# Shaping a minibinder against a STAS domain

The surface this binder covers is mostly helical, with nonpolar side chains lying among polar and charged ones and loops at its edge. It belongs to a STAS domain-containing protein from Insolitispirillum peregrinum. All structures and outcomes below are model predictions, untested by experiment.

Target sequence: MVEINRSGTEIRLTFDRRQTLAEAEQTKDHLMAALSAGDVQTVWLDCMPTDEMDISFLQLLLAARKMGQARGIAVSLTAPATDALADTLARAGLARPGDGGKGWFDSFWAGGQG

Starting binder, 82 residues: MRREIIEIREEVLESDEDSETLLEILEELSDIVAKRPGEDYDFLGSAAEELIEIFEEGRFSSERIRANLLAVIDLAEWYEQR

Structure prediction before any mutation:
Amino acid sequence: MVEINRSGTEIRLTFDRRQTLAEAEQTKDHLMAALSAGDVQTVWLDCMPTDEMDISFLQLLLAARKMGQARGIAVSLTAPATDALADTLARAGLARPGDGGKGWFDSFWAGGQG
Amino acid sequence: MRREIIEIREEVLESDEDSETLLEILEELSDIVAKRPGEDYDFLGSAAEELIEIFEEGRFSSERIRANLLAVIDLAEWYEQR
Repeated sequence: MVEINRSGTEIRLTFDRRQTLAEAEQTKDHLMAALSAGDVQTVWLDCMPTDEMDISFLQLLLAARKMGQARGIAVSLTAPATDALADTLARAGLARPGDGGKGWFDSFWAGGQG
Repeated sequence: MRREIIEIREEVLESDEDSETLLEILEELSDIVAKRPGEDYDFLGSAAEELIEIFEEGRFSSERIRANLLAVIDLAEWYEQR
């Protein structure tokens, strides 16, 4: 399940325990709804409750960021990738600190902006 | 399920393609998705475009590219079934 909370021009999506291909339609629908809501400047992705995920979930998050950029909406993680998200990034080859940073999204997966 | 997406999956699963070939397949998938109407396919196209940008900028193994390509294919087939 994805919980949606809006405060002004910010929407926070909180992803529950399991985010795999089986959940992809619901997850995509919530991401699209947030990106299509009027007067939204920022969408926050809270993956802290998620403890099981696959690479398809990463693709949904990257798609949301890309589509947000096209719509002038900042899409960011609420916190740096840890535990399940970090493991999934490693399996996809997307979590490469330092030297391997070309093509790696450190700033996105590092979370937040102030 | 659309025949183009099934054929792309079969090509990816049945071949031991190098990184350049897998990137060409990802670009083909992006083109196929971009021709389909609806925000769902625009969203999926955005995922494919982001992956192309990532993999063109870095030196990634064919296995890493394949894993991400298969994930996008999974999403595409799922959208075709609804």

The binder meets the target mainly through its third and fourth helices. Each round makes substitutions in the reference, the best binder so far, and is judged against it.

## Round 1: E49R and N68W

Binder E49 grazes target K66, while binder N68 hydrogen-bonds to target Q59 and the A92 backbone. What do E49R and N68W do together?

Prediction: The pair is neutral, and the reference stays. R49 still only grazes K66. W68 keeps the backbone bond and packs against target I55, L58, Q59, A92 and L94, which may offset its lost hydrogen bond to Q59.

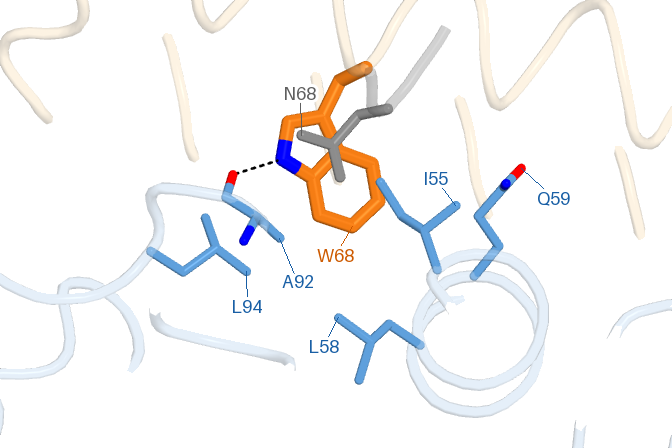
N68W with target I55, L58, Q59, A92 and L94; close-ups show the old side chain in gray, the new in orange and the target in blue. The close-ups each come from a single predicted structure, whose polar contacts are dashed; the text follows the consensus of the predictions, so the two can differ.

## Round 2: A67L and N68V

In helix 4, binder A67 brushes target I55, next to the hydrogen-bonding N68. How does the nonpolar pair A67L and N68V fare?

Prediction: Computed binding goes down, and the pair is dropped. The variant cannot be placed reliably on the target. Lost side-chain hydrogen bonds or crowding by leucine could be responsible.

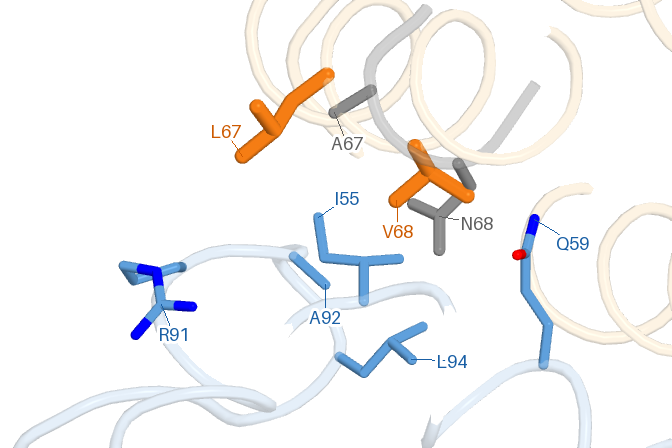
N68V and A67L near target I55, Q59 and A92.

## Round 3: R64T

Binder R64, in helix 4, rests against G93 in a target loop. What follows from shortening it with R64T?

Prediction: The substitution is expected to enhance affinity greatly, and it enters the reference. T64 rests against G93 too, so the contacts do not explain the gain. Perhaps a compact, uncharged side chain suits this loop better than a long, positive one.

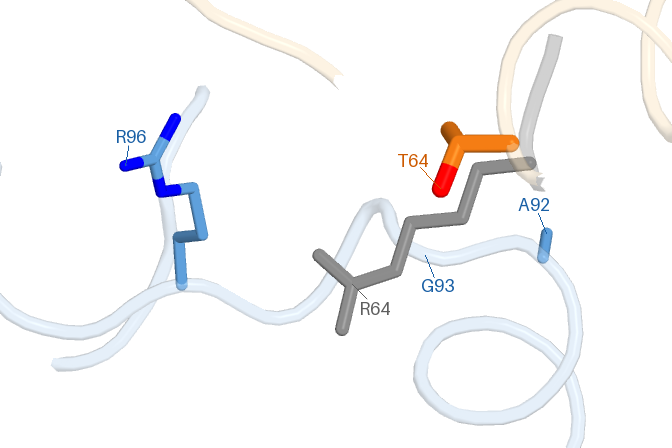
R64T beside target A92, G93 and R96.

## Round 4: F55Y

Binder F55, in helix 3, makes only glancing contact with target L94. Does the hydroxyl added by F55Y matter?

Prediction: It is strongly deleterious, so phenylalanine stays. No reliable bound arrangement emerges. The slight original contact explains little, though the hydroxyl might disturb the binder's own packing.

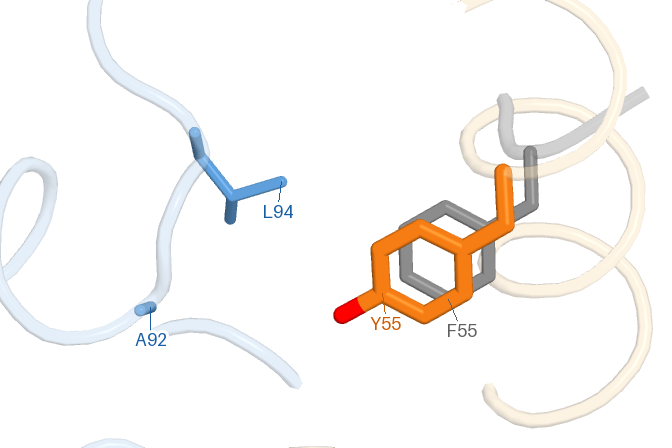
F55Y near target A92 and L94.

## Round 5: S46F and L51F

Along helix 3, binder S46 lies against target A63 and K66, and binder L51 against target Q59. What happens with S46F and L51F?

Prediction: The pair is predicted to be damaging and is discarded. F46 reaches further, to target M67 and A70, but F51 hardly meets Q59 and binder L75 loses target L21. The rings may shift how the helices sit, although neither can be blamed alone.

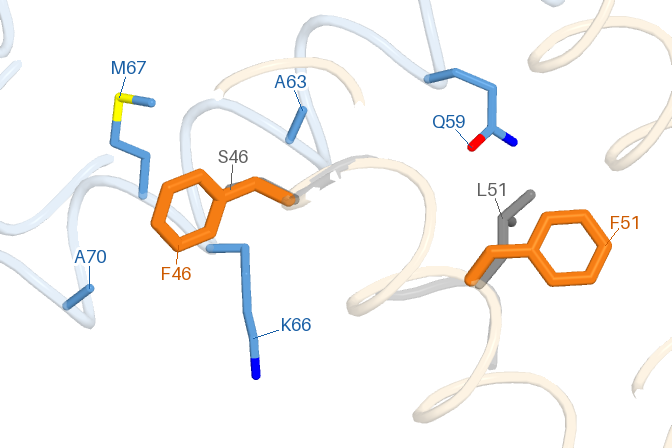
S46F and L51F with target Q59, A63, K66, M67 and A70.

## Round 6: L51H

Binder L51 packs against target Q59, whose amide can form hydrogen bonds. How does the more polar L51H compare?

Prediction: Computed binding falls sharply, and leucine is kept. H51 both packs against Q59 and hydrogen-bonds to it, so the contact gives no clear reason. This position may fit a flexible aliphatic chain better than a ring, which would also agree with round 5.

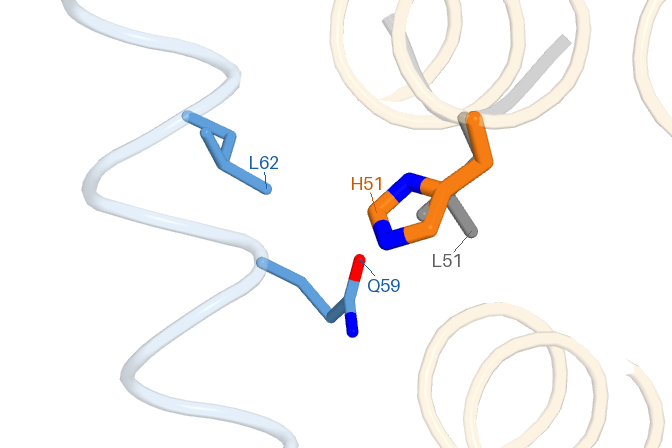
L51H beside target Q59 and L62.

## Round 7: F43K and A67M

Binder F43, in helix 3, nestles among target K28, L31, M32, L60, A63, A64 and M67, while binder A67 skims target I55. What is the effect of F43K with A67M?

Prediction: The pair is severely damaging and is rejected. The model finds no dependable placement. Putting a charge into the largely nonpolar site around F43 is a likely cause, but the methionine may contribute.

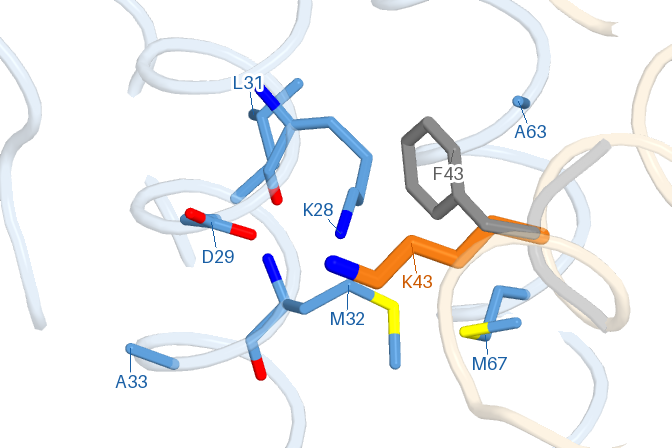
F43K, with the variant laid onto the earlier design's pose, near target K28, L31, M32, A63 and M67.

## Round 8: D40L and Y79F

Binder D40 forms a salt bridge with target K28 but sits near the like-charged target D29. Binder Y79, in helix 4, also touches K28. Where do D40L and Y79F lead?

Prediction: The pair is beneficial, and both join the reference. L40 packs against K28, and F79 against target A24, E25 and K28. Relief of repulsion from D29 and nonpolar contact along the lysine's carbon chain may outweigh the lost salt bridge, though the credit cannot be divided.

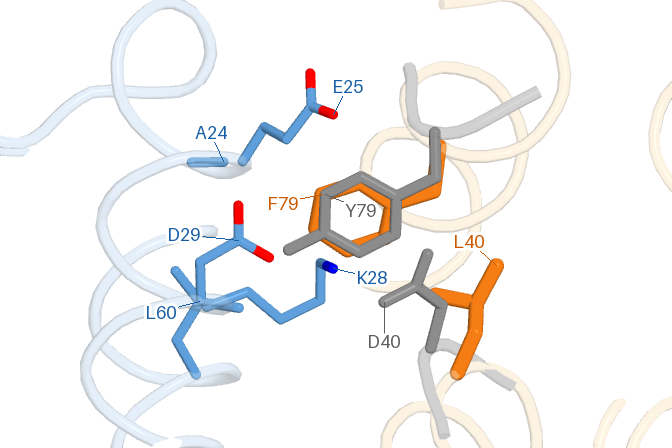
Y79F and D40L with target A24, E25, K28 and D29.

## Round 9: L75V

From helix 4, binder L75 touches target L21, S56 and L60. What does trimming it with L75V do?

Prediction: It is expected to reduce affinity greatly, so the reference stands. V75 retains only S56. Valine probably lacks the reach to meet the target's leucines, and its early branching is less suited to a helix.

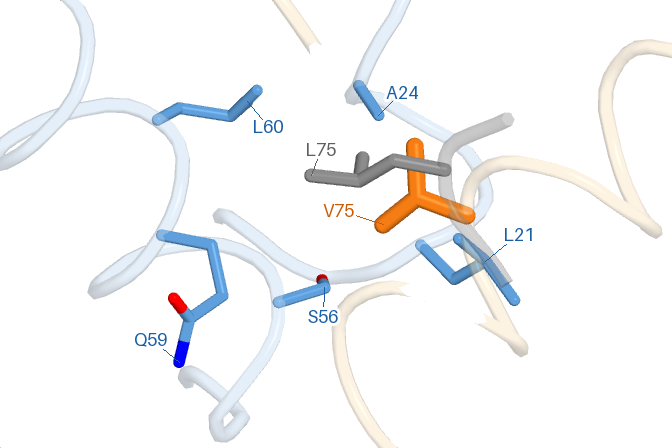
L75V among target L21, S56 and L60.

## Round 10: E50D and A71S

Binder E50, in helix 3, lies along target L62 and K66 and forms a salt bridge with target R65. Binder A71, in helix 4, packs against target I55. How do E50D and A71S fare?

Prediction: Computed binding drops steeply, and neither is kept. D50 holds the salt bridge but loses the packing, while S71 stays on I55 and hydrogen-bonds to the target's S56 backbone. A hydroxyl may be costly in that spot, but the aspartate could also be responsible.

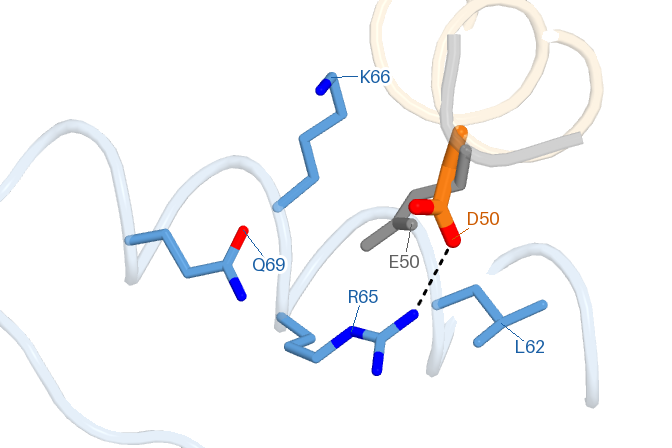
E50D with target L62, R65 and K66.

## Round 11: E57S

Binder E57, in helix 3, has no lasting contact with the target. What comes of removing its charge with E57S?

Prediction: The substitution is tolerated without a clear gain, leaving the reference unchanged. S57 makes no lasting contact either, consistent with a position outside the interface.

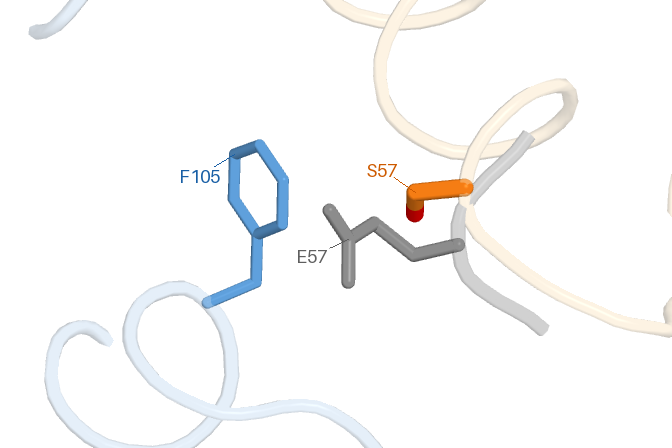
E57S with target F105.

## Round 12: L40I and E50Y

Binder L40 leans on target K28, and binder E50 engages target L62, R65 and K66. What do L40I and E50Y bring?

Prediction: The pair is deleterious and is set aside. I40 scarcely reaches K28. Y50 keeps L62 and hydrogen-bonds to target D106, but gives up R65 and K66. Looser packing at position 40 or bulk at 50 might account for the decline.

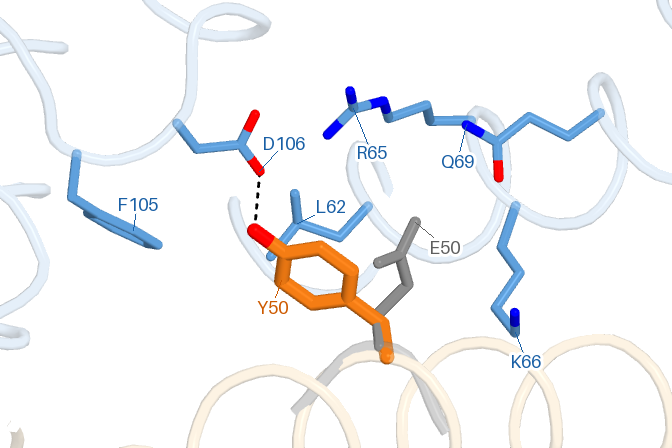
E50Y with target L62, R65, K66 and D106.

## Round 13: E39N and A71V

Binder E39, in helix 3, touches target M32, and binder A71 faces target I55. What results from E39N and A71V?

Prediction: The pair is expected to weaken affinity markedly and is not retained. N39 still touches M32. V71 adds target S56 and Q59, but binder V72 loses Q59 and binder D74 loses target L21. Valine may wedge helix 4 away, although its effect is not isolated.

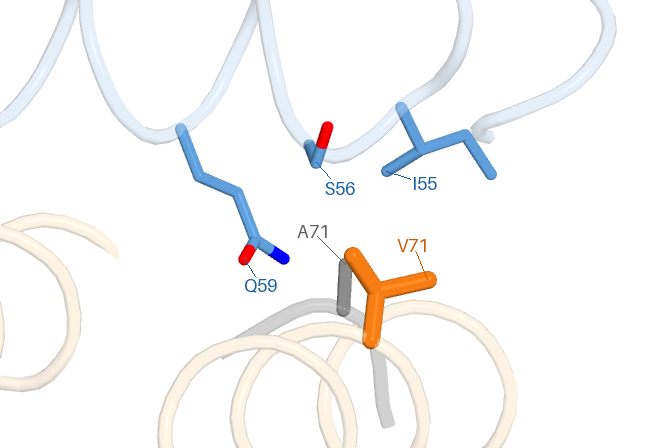
A71V against target I55, S56 and Q59.

## Round 14: L75T

In the reference, binder L75 still spans target L21, S56 and L60. How does the polar substitution L75T compare?

Prediction: Computed binding goes down, and leucine remains. T75 touches only L21, and binder N68 loses its hydrogen bond to target Q59. Threonine and valine are both short and branch early, suggesting that leucine's length and shape matter here.

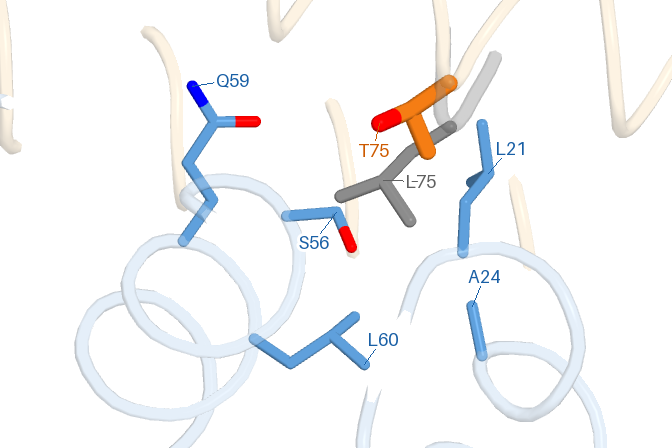
L75T among target L21, S56 and L60.

## Round 15: L40E and W78M

Binder L40 meets target K28, while binder W78, in helix 4, covers target L21 and A22. What happens with L40E and W78M?

Prediction: The pair is predicted to be neutral, so the reference holds. E40 only brushes K28, and M78 keeps L21 alone. Neither leucine nor tryptophan appears essential at these positions, though opposing effects could be cancelling.

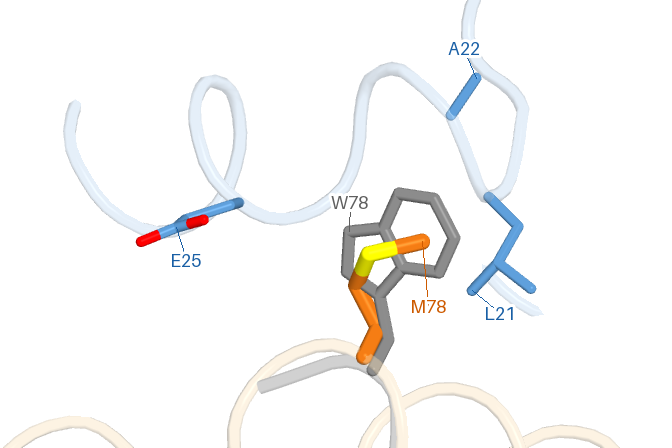
W78M near target L21, A22 and E25.

## Round 16: N68S and A71G

Binder N68 hydrogen-bonds to target Q59 and the A92 backbone, and binder A71 sits against target I55. What does shrinking both through N68S and A71G do?

Prediction: The pair is highly damaging and goes no further. S68 has a backbone hydrogen bond with Q59 but loses A92, and G71 makes only faint contact with I55 and Q59. These losses, along with glycine's tendency to loosen helices, probably contribute.

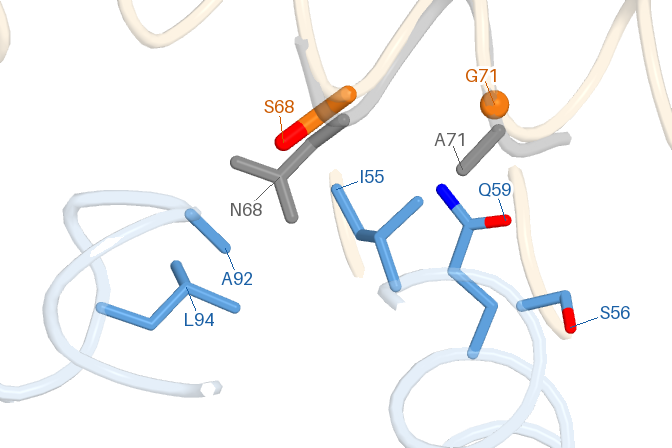
N68S and A71G near target I55, Q59 and A92.

## Round 17: L40Y

Binder L40 packs against target K28. How does an aromatic ring fare here, through L40Y?

Prediction: It is expected to reduce affinity, and leucine stays. Y40 also packs against K28, so the contacts leave the decline unexplained. The ring may simply fit less comfortably.

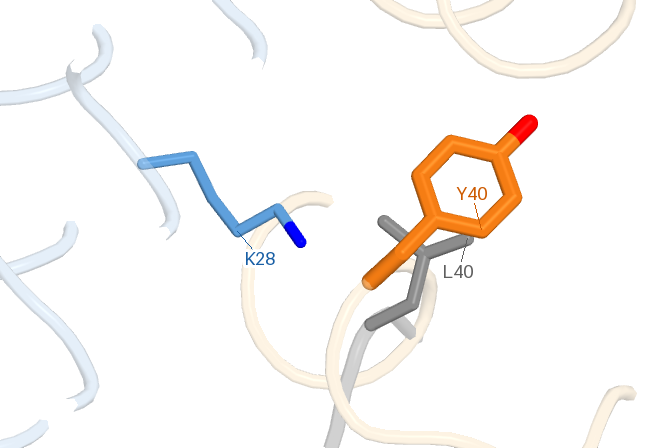
L40Y beside target K28.

## Round 18: E50S and W78K

Binder E50 packs against target L62 and K66 and pairs with target R65, while binder W78 lies over target L21 and A22. What is the outcome of E50S and W78K?

Prediction: The pair is advantageous and becomes the reference. S50 trades the glutamate's contacts for a hydrogen bond to the L62 backbone, and K78 keeps L21 and A22, presumably through its carbon chain. Binder E39 gains a salt bridge with target R71, and binder F79 reaches target L60. Closer seating may explain the gain, but neither substitution can claim it alone.

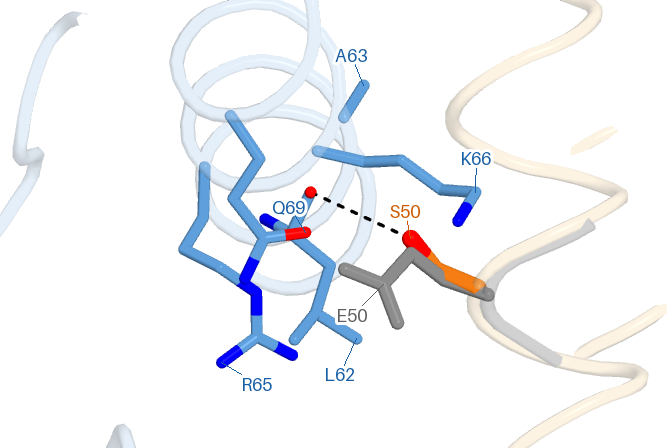
E50S with target L62, R65 and K66.

## What this target wants from a binder

The best design carries D40L, E50S, R64T, W78K and Y79F. Its modelled interface is confident, and it is predicted to bind far better than the starting binder.

Final binder: MRREIIEIREEVLESDEDSETLLEILEELSDIVAKRPGELYDFLGSAAESLIEIFEEGRFSSETIRANLLAVIDLAEKFEQR

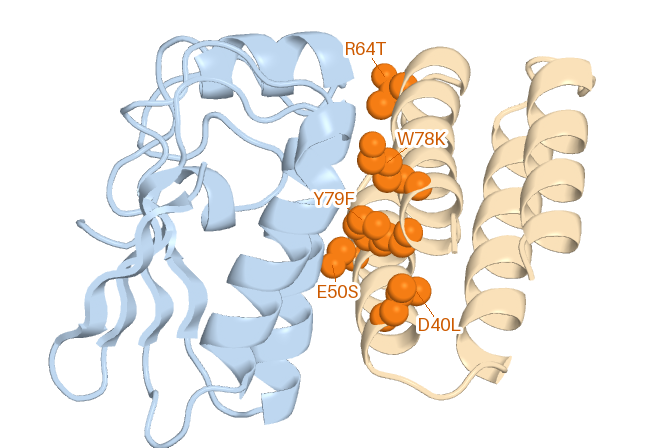
The final complex, with the target in pale blue, the binder in pale orange and side chains that differ from the start as orange spheres.

The predictions favor a nonpolar centre, with binder F43 in the site around target L31, M32, L60 and M67, and binder L75 reaching target S56 and L60. Around target Q59 and I55, they favor leucine at binder position 51, a hydrogen-bonding side chain at 68 and alanine at 71, although the evidence for 68 and 71 comes from paired substitutions.

Toward the edges, the clearest computed gain comes from threonine at binder position 64, against target G93. Binder L40 and F79 are favored together around target K28, as are binder S50 and K78, which meet target L62 and L21 respectively.

The predictions argue against short, branched residues at binder position 75, histidine at 51 and tyrosine at 40 or 55. Paired substitutions also caution against a charge at 43 or extra bulk at 67. Against this target, an added contact or hydrogen bond does not by itself raise computed affinity, and the favored designs give up some salt bridges while keeping the central packing.